Student: The target is a DUF971 domain-containing protein from Planctomycetaceae: MADVPSAVRAHQDEGYLELCWGETVWHYPYKFLRGQCPCAECVDEDTGVRKLDVDSISDQIRPMHLSFSGNYALKIHWNDGHQTGLYTWDHFQRLSRDPVVTSPEPDSL

The starting binder is this nanobody: QVQLVETGGGLVQAGGSLRLSCAASGNSISNYDMGWFRQAPGKQRELVAAIDTEGLPLYADSVKGRFTISRDNTKGSVYLQMNSLKPEDTAVYYCAASKEISLTTNWDYWGRGTQVTVSS

Numbering each chain sequentially, how does the binder sit?

Tutor: It lies against two stretches of the target. In CDR2, Pro57 and Tyr59 make backbone hydrogen bonds to the target strand carrying Val8 and Ala10, while Asp52 and Leu56 rest on target Phe68. In CDR3, Ile101 and Leu103 bond through their backbones to target Leu66 and Met64, and Ser102 bonds to target His65. All structures and binding effects here are computed, and only experiments could confirm them.

Student: The first trial changes binder Asp52 to Tyr, Pro57 to Leu and Tyr59 to Trp. What happens?

Tutor: The combination is predicted to be damaging, so the start remains the running best. No reliable pose emerges. Larger side chains may disturb CDR2's pairing with the target strand, but no single mutation can be blamed.

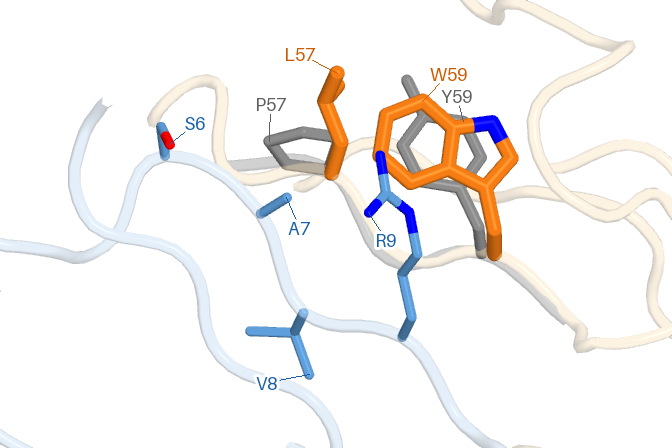
Tyr59 to Trp and Pro57 to Leu are shown by target Ser6, Ala7, Val8 and Arg9, with old side chains gray, new ones orange and target residues blue. In every panel, a dashed line is a polar contact in that particular model; the text counts only contacts that most of the models share.

Student: What about Leu58 to Ile, Ser102 to Leu and Thr104 to Trp?

Tutor: This variant scores below the start and is dropped. In the start, Leu58 touches target Val8 and Leu66, and Thr104 grazes target Met64. Leucine cannot make Ser102's side-chain hydrogen bond, but the placement is too uncertain to show what matters.

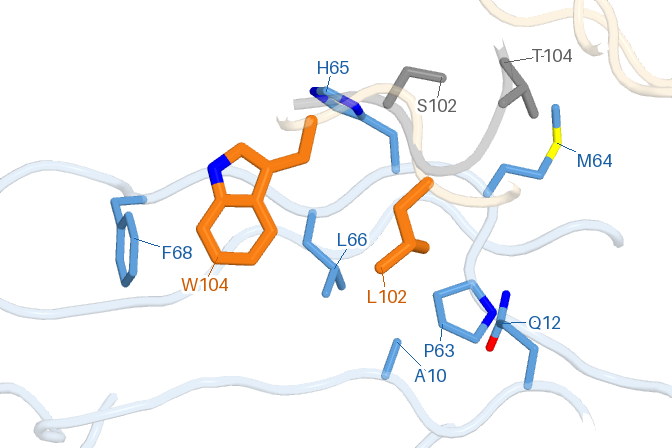
Ser102 to Leu and Thr104 to Trp appear near target Pro63, Met64, His65 and Leu66.

Student: And Asp52 to Glu, Glu54 to Lys and Tyr59 to Phe?

Tutor: That is a far better predicted binder, and becomes the running best. Glu52 still meets target Phe68, and Lys54 brushes target Gly70 and Asn71, where Glu54 has no steady contact. Phe59 keeps the backbone bonds and the contact with target Arg9, so the hydroxyl looks dispensable. Binder Asn106 also reaches target His65, while Leu58 leaves target Leu66. These small shifts don't explain so large a gain, and the three mutations share the credit.

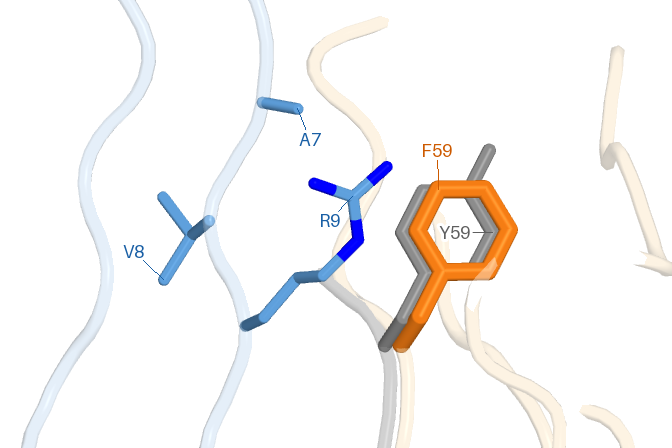
Tyr59 to Phe is drawn with target Ala7, Val8 and Arg9.

Student: With those carried forward, how does Leu103 to Ser fare?

Tutor: It is predicted to be severely damaging, with no dependable pose. Leu103 lies against target Ala10, Pro63 and Met64. Serine could still offer the backbone bond to Met64, so the missing hydrophobic bulk is the likely problem.

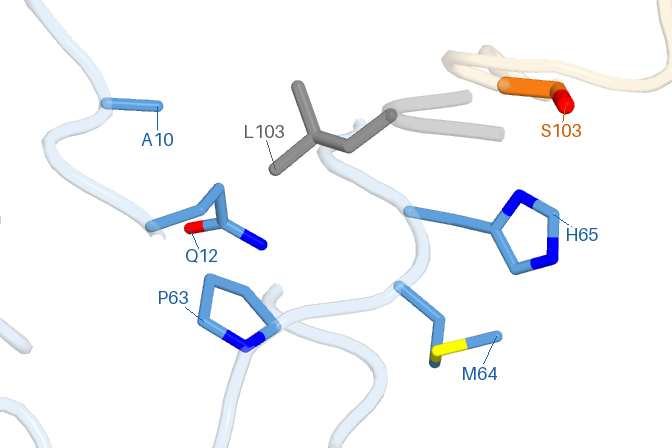
Leu103 to Ser is laid onto the earlier pose, by target Ala10, Pro63 and Met64.

Student: What does Asn106 to Asp do?

Tutor: It is predicted to be advantageous, and joins the running best. Both side chains contact target His65, and binder Glu100 now hydrogen-bonds to that histidine too. Aspartate keeps roughly asparagine's shape while adding negative charge, which may suit a histidine that can donate hydrogen bonds or carry a proton.

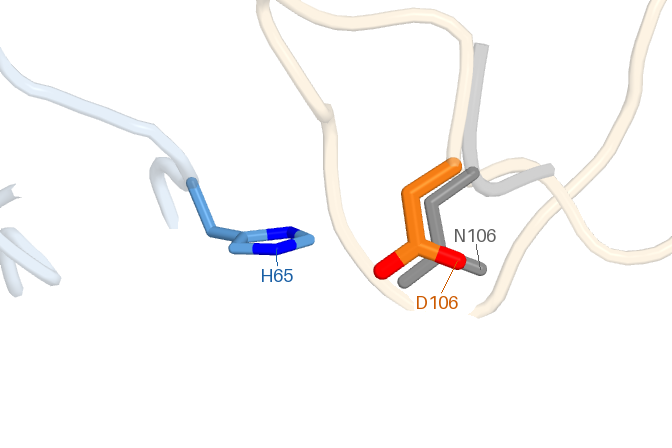
Asn106 to Asp is shown beside target His65.

Student: Next come Glu100 to His, Ile101 to Leu and Leu103 to Val.

Tutor: Together they give a poorer predicted binder, in a different pose, and are not kept. Position 100 trades hydrogen bonds to target His65 and Ser67 for contact with Ala7. The backbone bond at 101 moves from target Leu66 to Val8, and 103 leaves target Ala10, Pro63 and Met64 for Phe68. Even modest swaps may therefore unseat CDR3, though their effects cannot be separated.

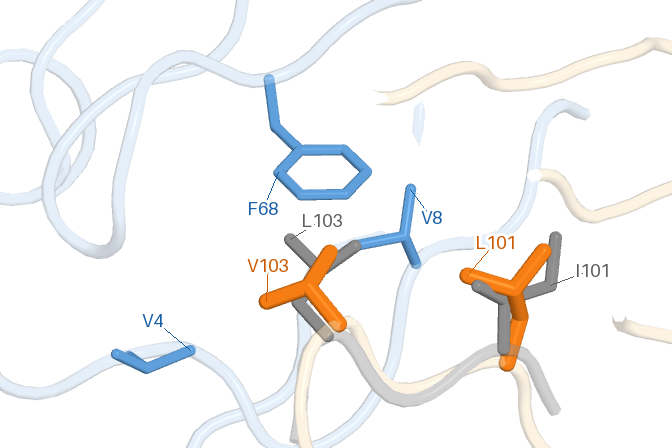
Leu103 to Val and Ile101 to Leu appear by target Val4, Val8 and Phe68, with the old binder laid onto the new pose.

Student: Suppose we take Glu52 back to Asp?

Tutor: The reversal scores below the running best, so Glu52 stays. Either acid touches target Phe68. With Asp, binder Leu58 and Leu103 gain contacts around target Leu66, but Leu56 loses target Pro5 and Val8, and Pro57 loses target Ala7. The charge is unchanged, so glutamate's extra length probably helps seat CDR2.

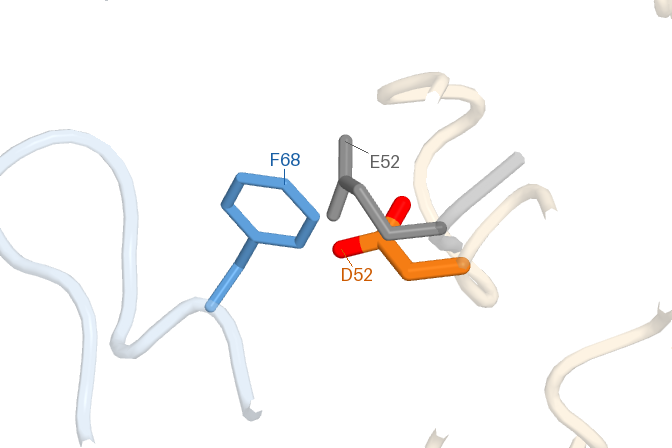
Glu52 to Asp is drawn against target Phe68.

Student: How about Ser102 to Arg?

Tutor: The prediction is that it is highly damaging. Ser102 nestles against target His65 and bonds to the backbone of Met64, whereas arginine only skims target Ser6 in a shifted pose. Binder Glu100 loses its bond to target Ser67, and Asp106 and Leu56 lose target His65 and Pro5, respectively. A long, positive side chain seems a poor match for this spot.

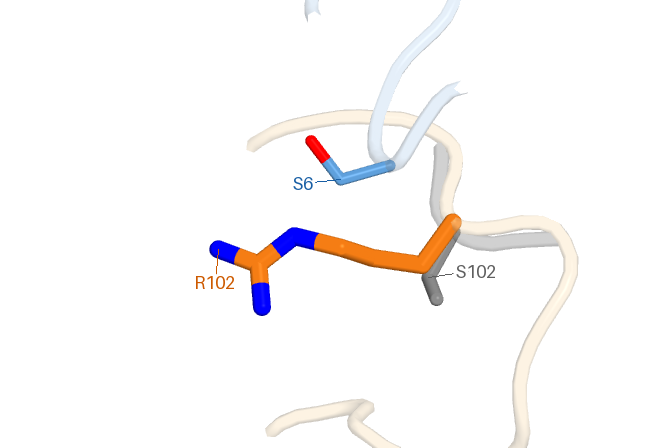
Ser102 to Arg is shown near target Ser6, with the old binder laid onto the new pose.

Student: And Leu103 to Phe, Thr104 to Ala and Asp106 to Tyr?

Tutor: This set falls far below the running best and has no trustworthy pose. It puts rings in place of the leucine by target Pro63 and the acid by target His65, and trims the threonine grazing target Met64. Crowding or lost charge could each contribute.

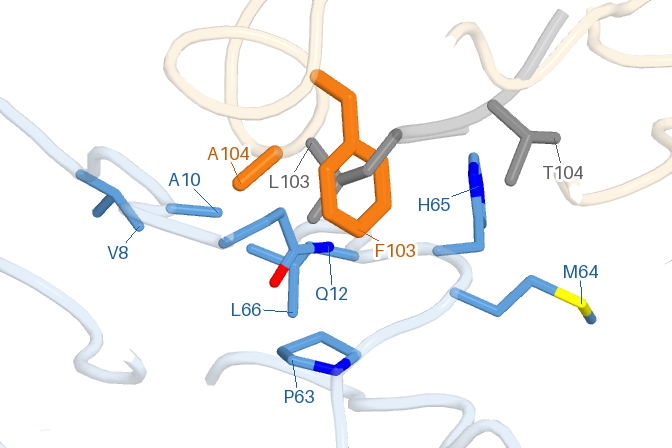
Leu103 to Phe and Thr104 to Ala appear near target Ala10, Pro63, Met64 and His65.

Student: What happens with Glu52 to Trp?

Tutor: It is predicted to be tolerated, scoring about level, so Glu52 is retained. Tryptophan extends beyond target Phe68 to Val8, Leu66 and Leu74, and bonds to the Leu66 backbone. Binder Lys54 and Leu56 gain contacts too, but Glu100 loses its bond to target Ser67. The position apparently has room and needs no charge, yet the extra contacts bring no clear benefit.

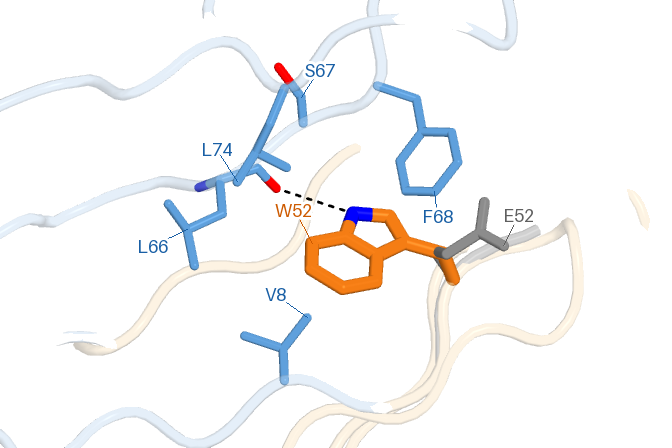
Glu52 to Trp is drawn among target Val8, Leu66, Ser67, Phe68 and Leu74.

Student: What about Leu103 to Gly?

Tutor: That makes a much poorer predicted binder, with no convincing placement. Glycine leaves no side chain to cover target Ala10 and Pro63, and it loosens the backbone. As with serine, the result suggests that leucine anchors CDR3.

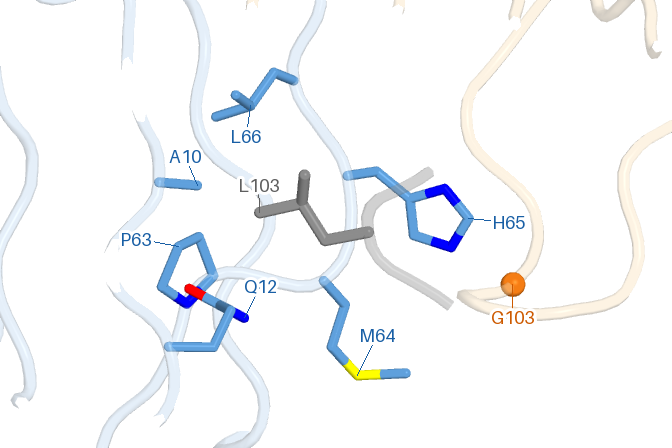
Leu103 to Gly is laid onto the earlier pose, by target Ala10, Pro63 and Met64.

Student: How does Pro57 to Ile compare?

Tutor: It scores far below the running best. Proline sits on target Ala7 and makes a backbone bond to Val8, while isoleucine hardly reaches Val8. Binder Leu56 also loses target Pro5 and Val8, although Leu103 gains target Leu66. Proline's ring may hold the backbone in shape for pairing with the strand.

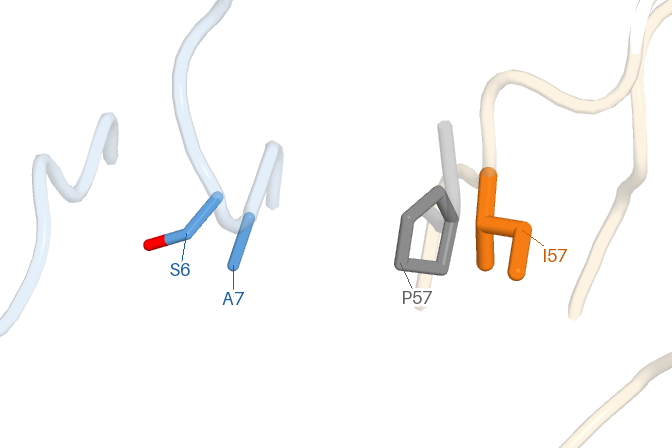
Pro57 to Ile is shown beside target Ser6 and Ala7.

Student: And Leu58 to Tyr?

Tutor: It is predicted to be very damaging. Leucine rests on target Val8, between two binder residues that bond to that strand. With tyrosine the pose cannot be resolved, perhaps because the ring is too large there.

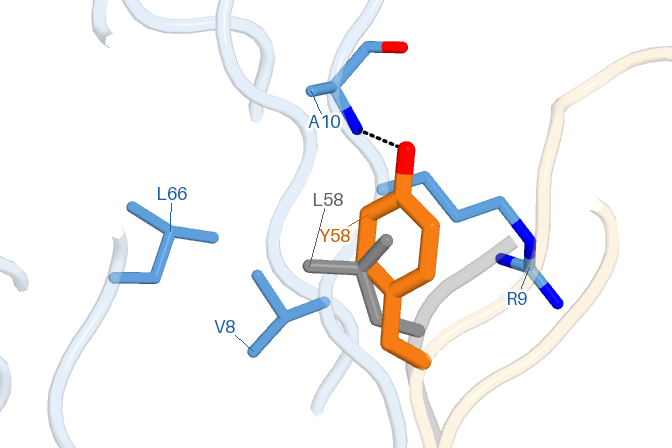
Leu58 to Tyr appears with target Val8, Arg9, Ala10 and Leu66.

Student: What about Leu58 to Phe?

Tutor: This too is a far poorer predicted binder. The ring touches target Arg9, Ala10 and Leu66 as well as Val8, and small gains appear elsewhere, including a bond from binder Ser102 to target His65. However, binder Phe59 loses its backbone bond to target Ala10. The ring may pry the strands apart, which suggests tyrosine's hydroxyl is not the only trouble.

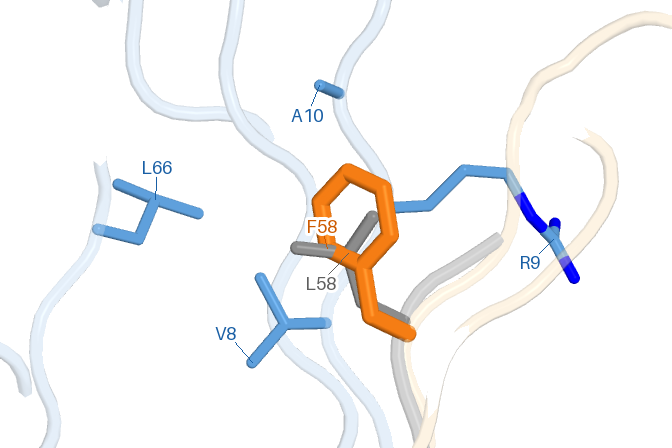
Leu58 to Phe is drawn with target Val8, Arg9, Ala10 and Leu66.

Student: And Leu58 to Val?

Tutor: Valine scores above the running best and is carried forward. It keeps target Val8 and adds Phe68, while binder Leu103 gains contact with target Met64 and Leu66. Compact and well suited to strands, valine plausibly lets both loops settle where the rings do not.

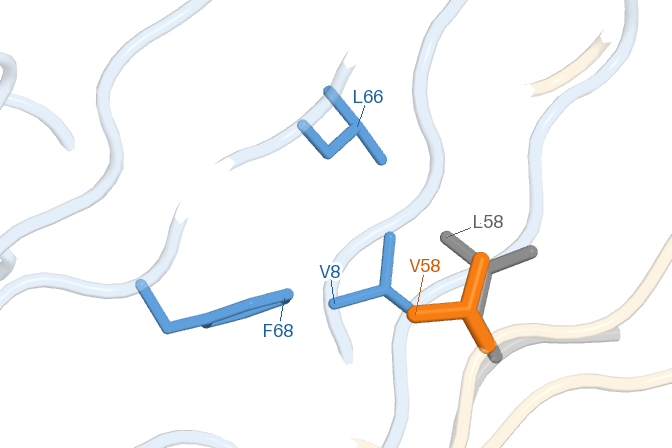
Leu58 to Val is shown by target Val8, Leu66 and Phe68.

Student: What does Lys54 to Arg do?

Tutor: It is predicted to be neutral, so Lys54 stays. Lysine touches target Asn71, whereas arginine lies on target Gly70 and bonds to its backbone. Both are long and positive, and this loop seems to accept either.

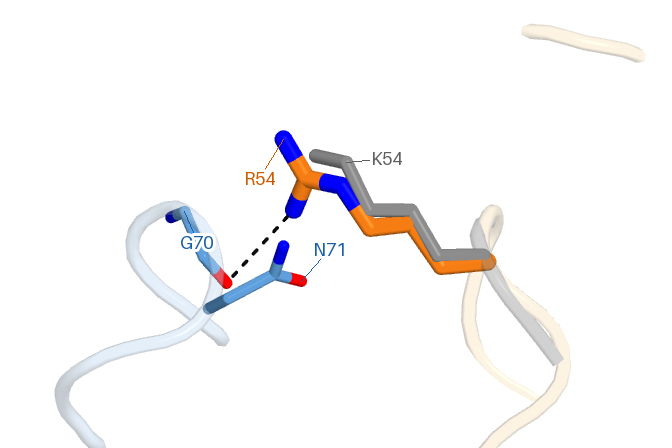
Lys54 to Arg appears beside target Gly70 and Asn71.

Student: Which design is best overall?

Tutor: The one carrying Asp52 to Glu, Glu54 to Lys, Leu58 to Val, Tyr59 to Phe and Asn106 to Asp. It is a far better predicted binder than the start, with a confidently modelled interface.

Its sequence is: QVQLVETGGGLVQAGGSLRLSCAASGNSISNYDMGWFRQAPGKQRELVAAIETKGLPVFADSVKGRFTISRDNTKGSVYLQMNSLKPEDTAVYYCAASKEISLTTDWDYWGRGTQVTVSS

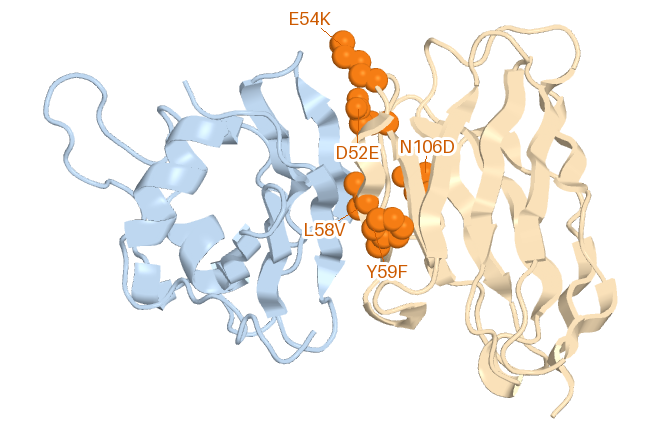
The final complex shows the target in pale blue, the binder in pale orange and side chains differing from the start as orange spheres.

Student: So what does this target want from a binder?

Tutor: The predictions favor backbone pairing on both sides: binder 57 and 59 with target Val8 and Ala10, and binder 101 and 103 with target Leu66 and Met64. In CDR2, they favor keeping Leu56 against target Phe68, proline at 57 and a compact hydrophobic residue at 58. Phenylalanine serves at 59, Glu or Trp at 52, and Lys or Arg at 54. In CDR3, they favor leucine at 103, with small, polar Ser102 and acidic Glu100 and Asp106 around target His65, though Glu100 is never tested alone.

They argue against rings at 58, isoleucine at 57, aspartate at 52, arginine at 102 and tiny residues at 103. Extra contacts appear to be worth little if they cost the backbone pairing.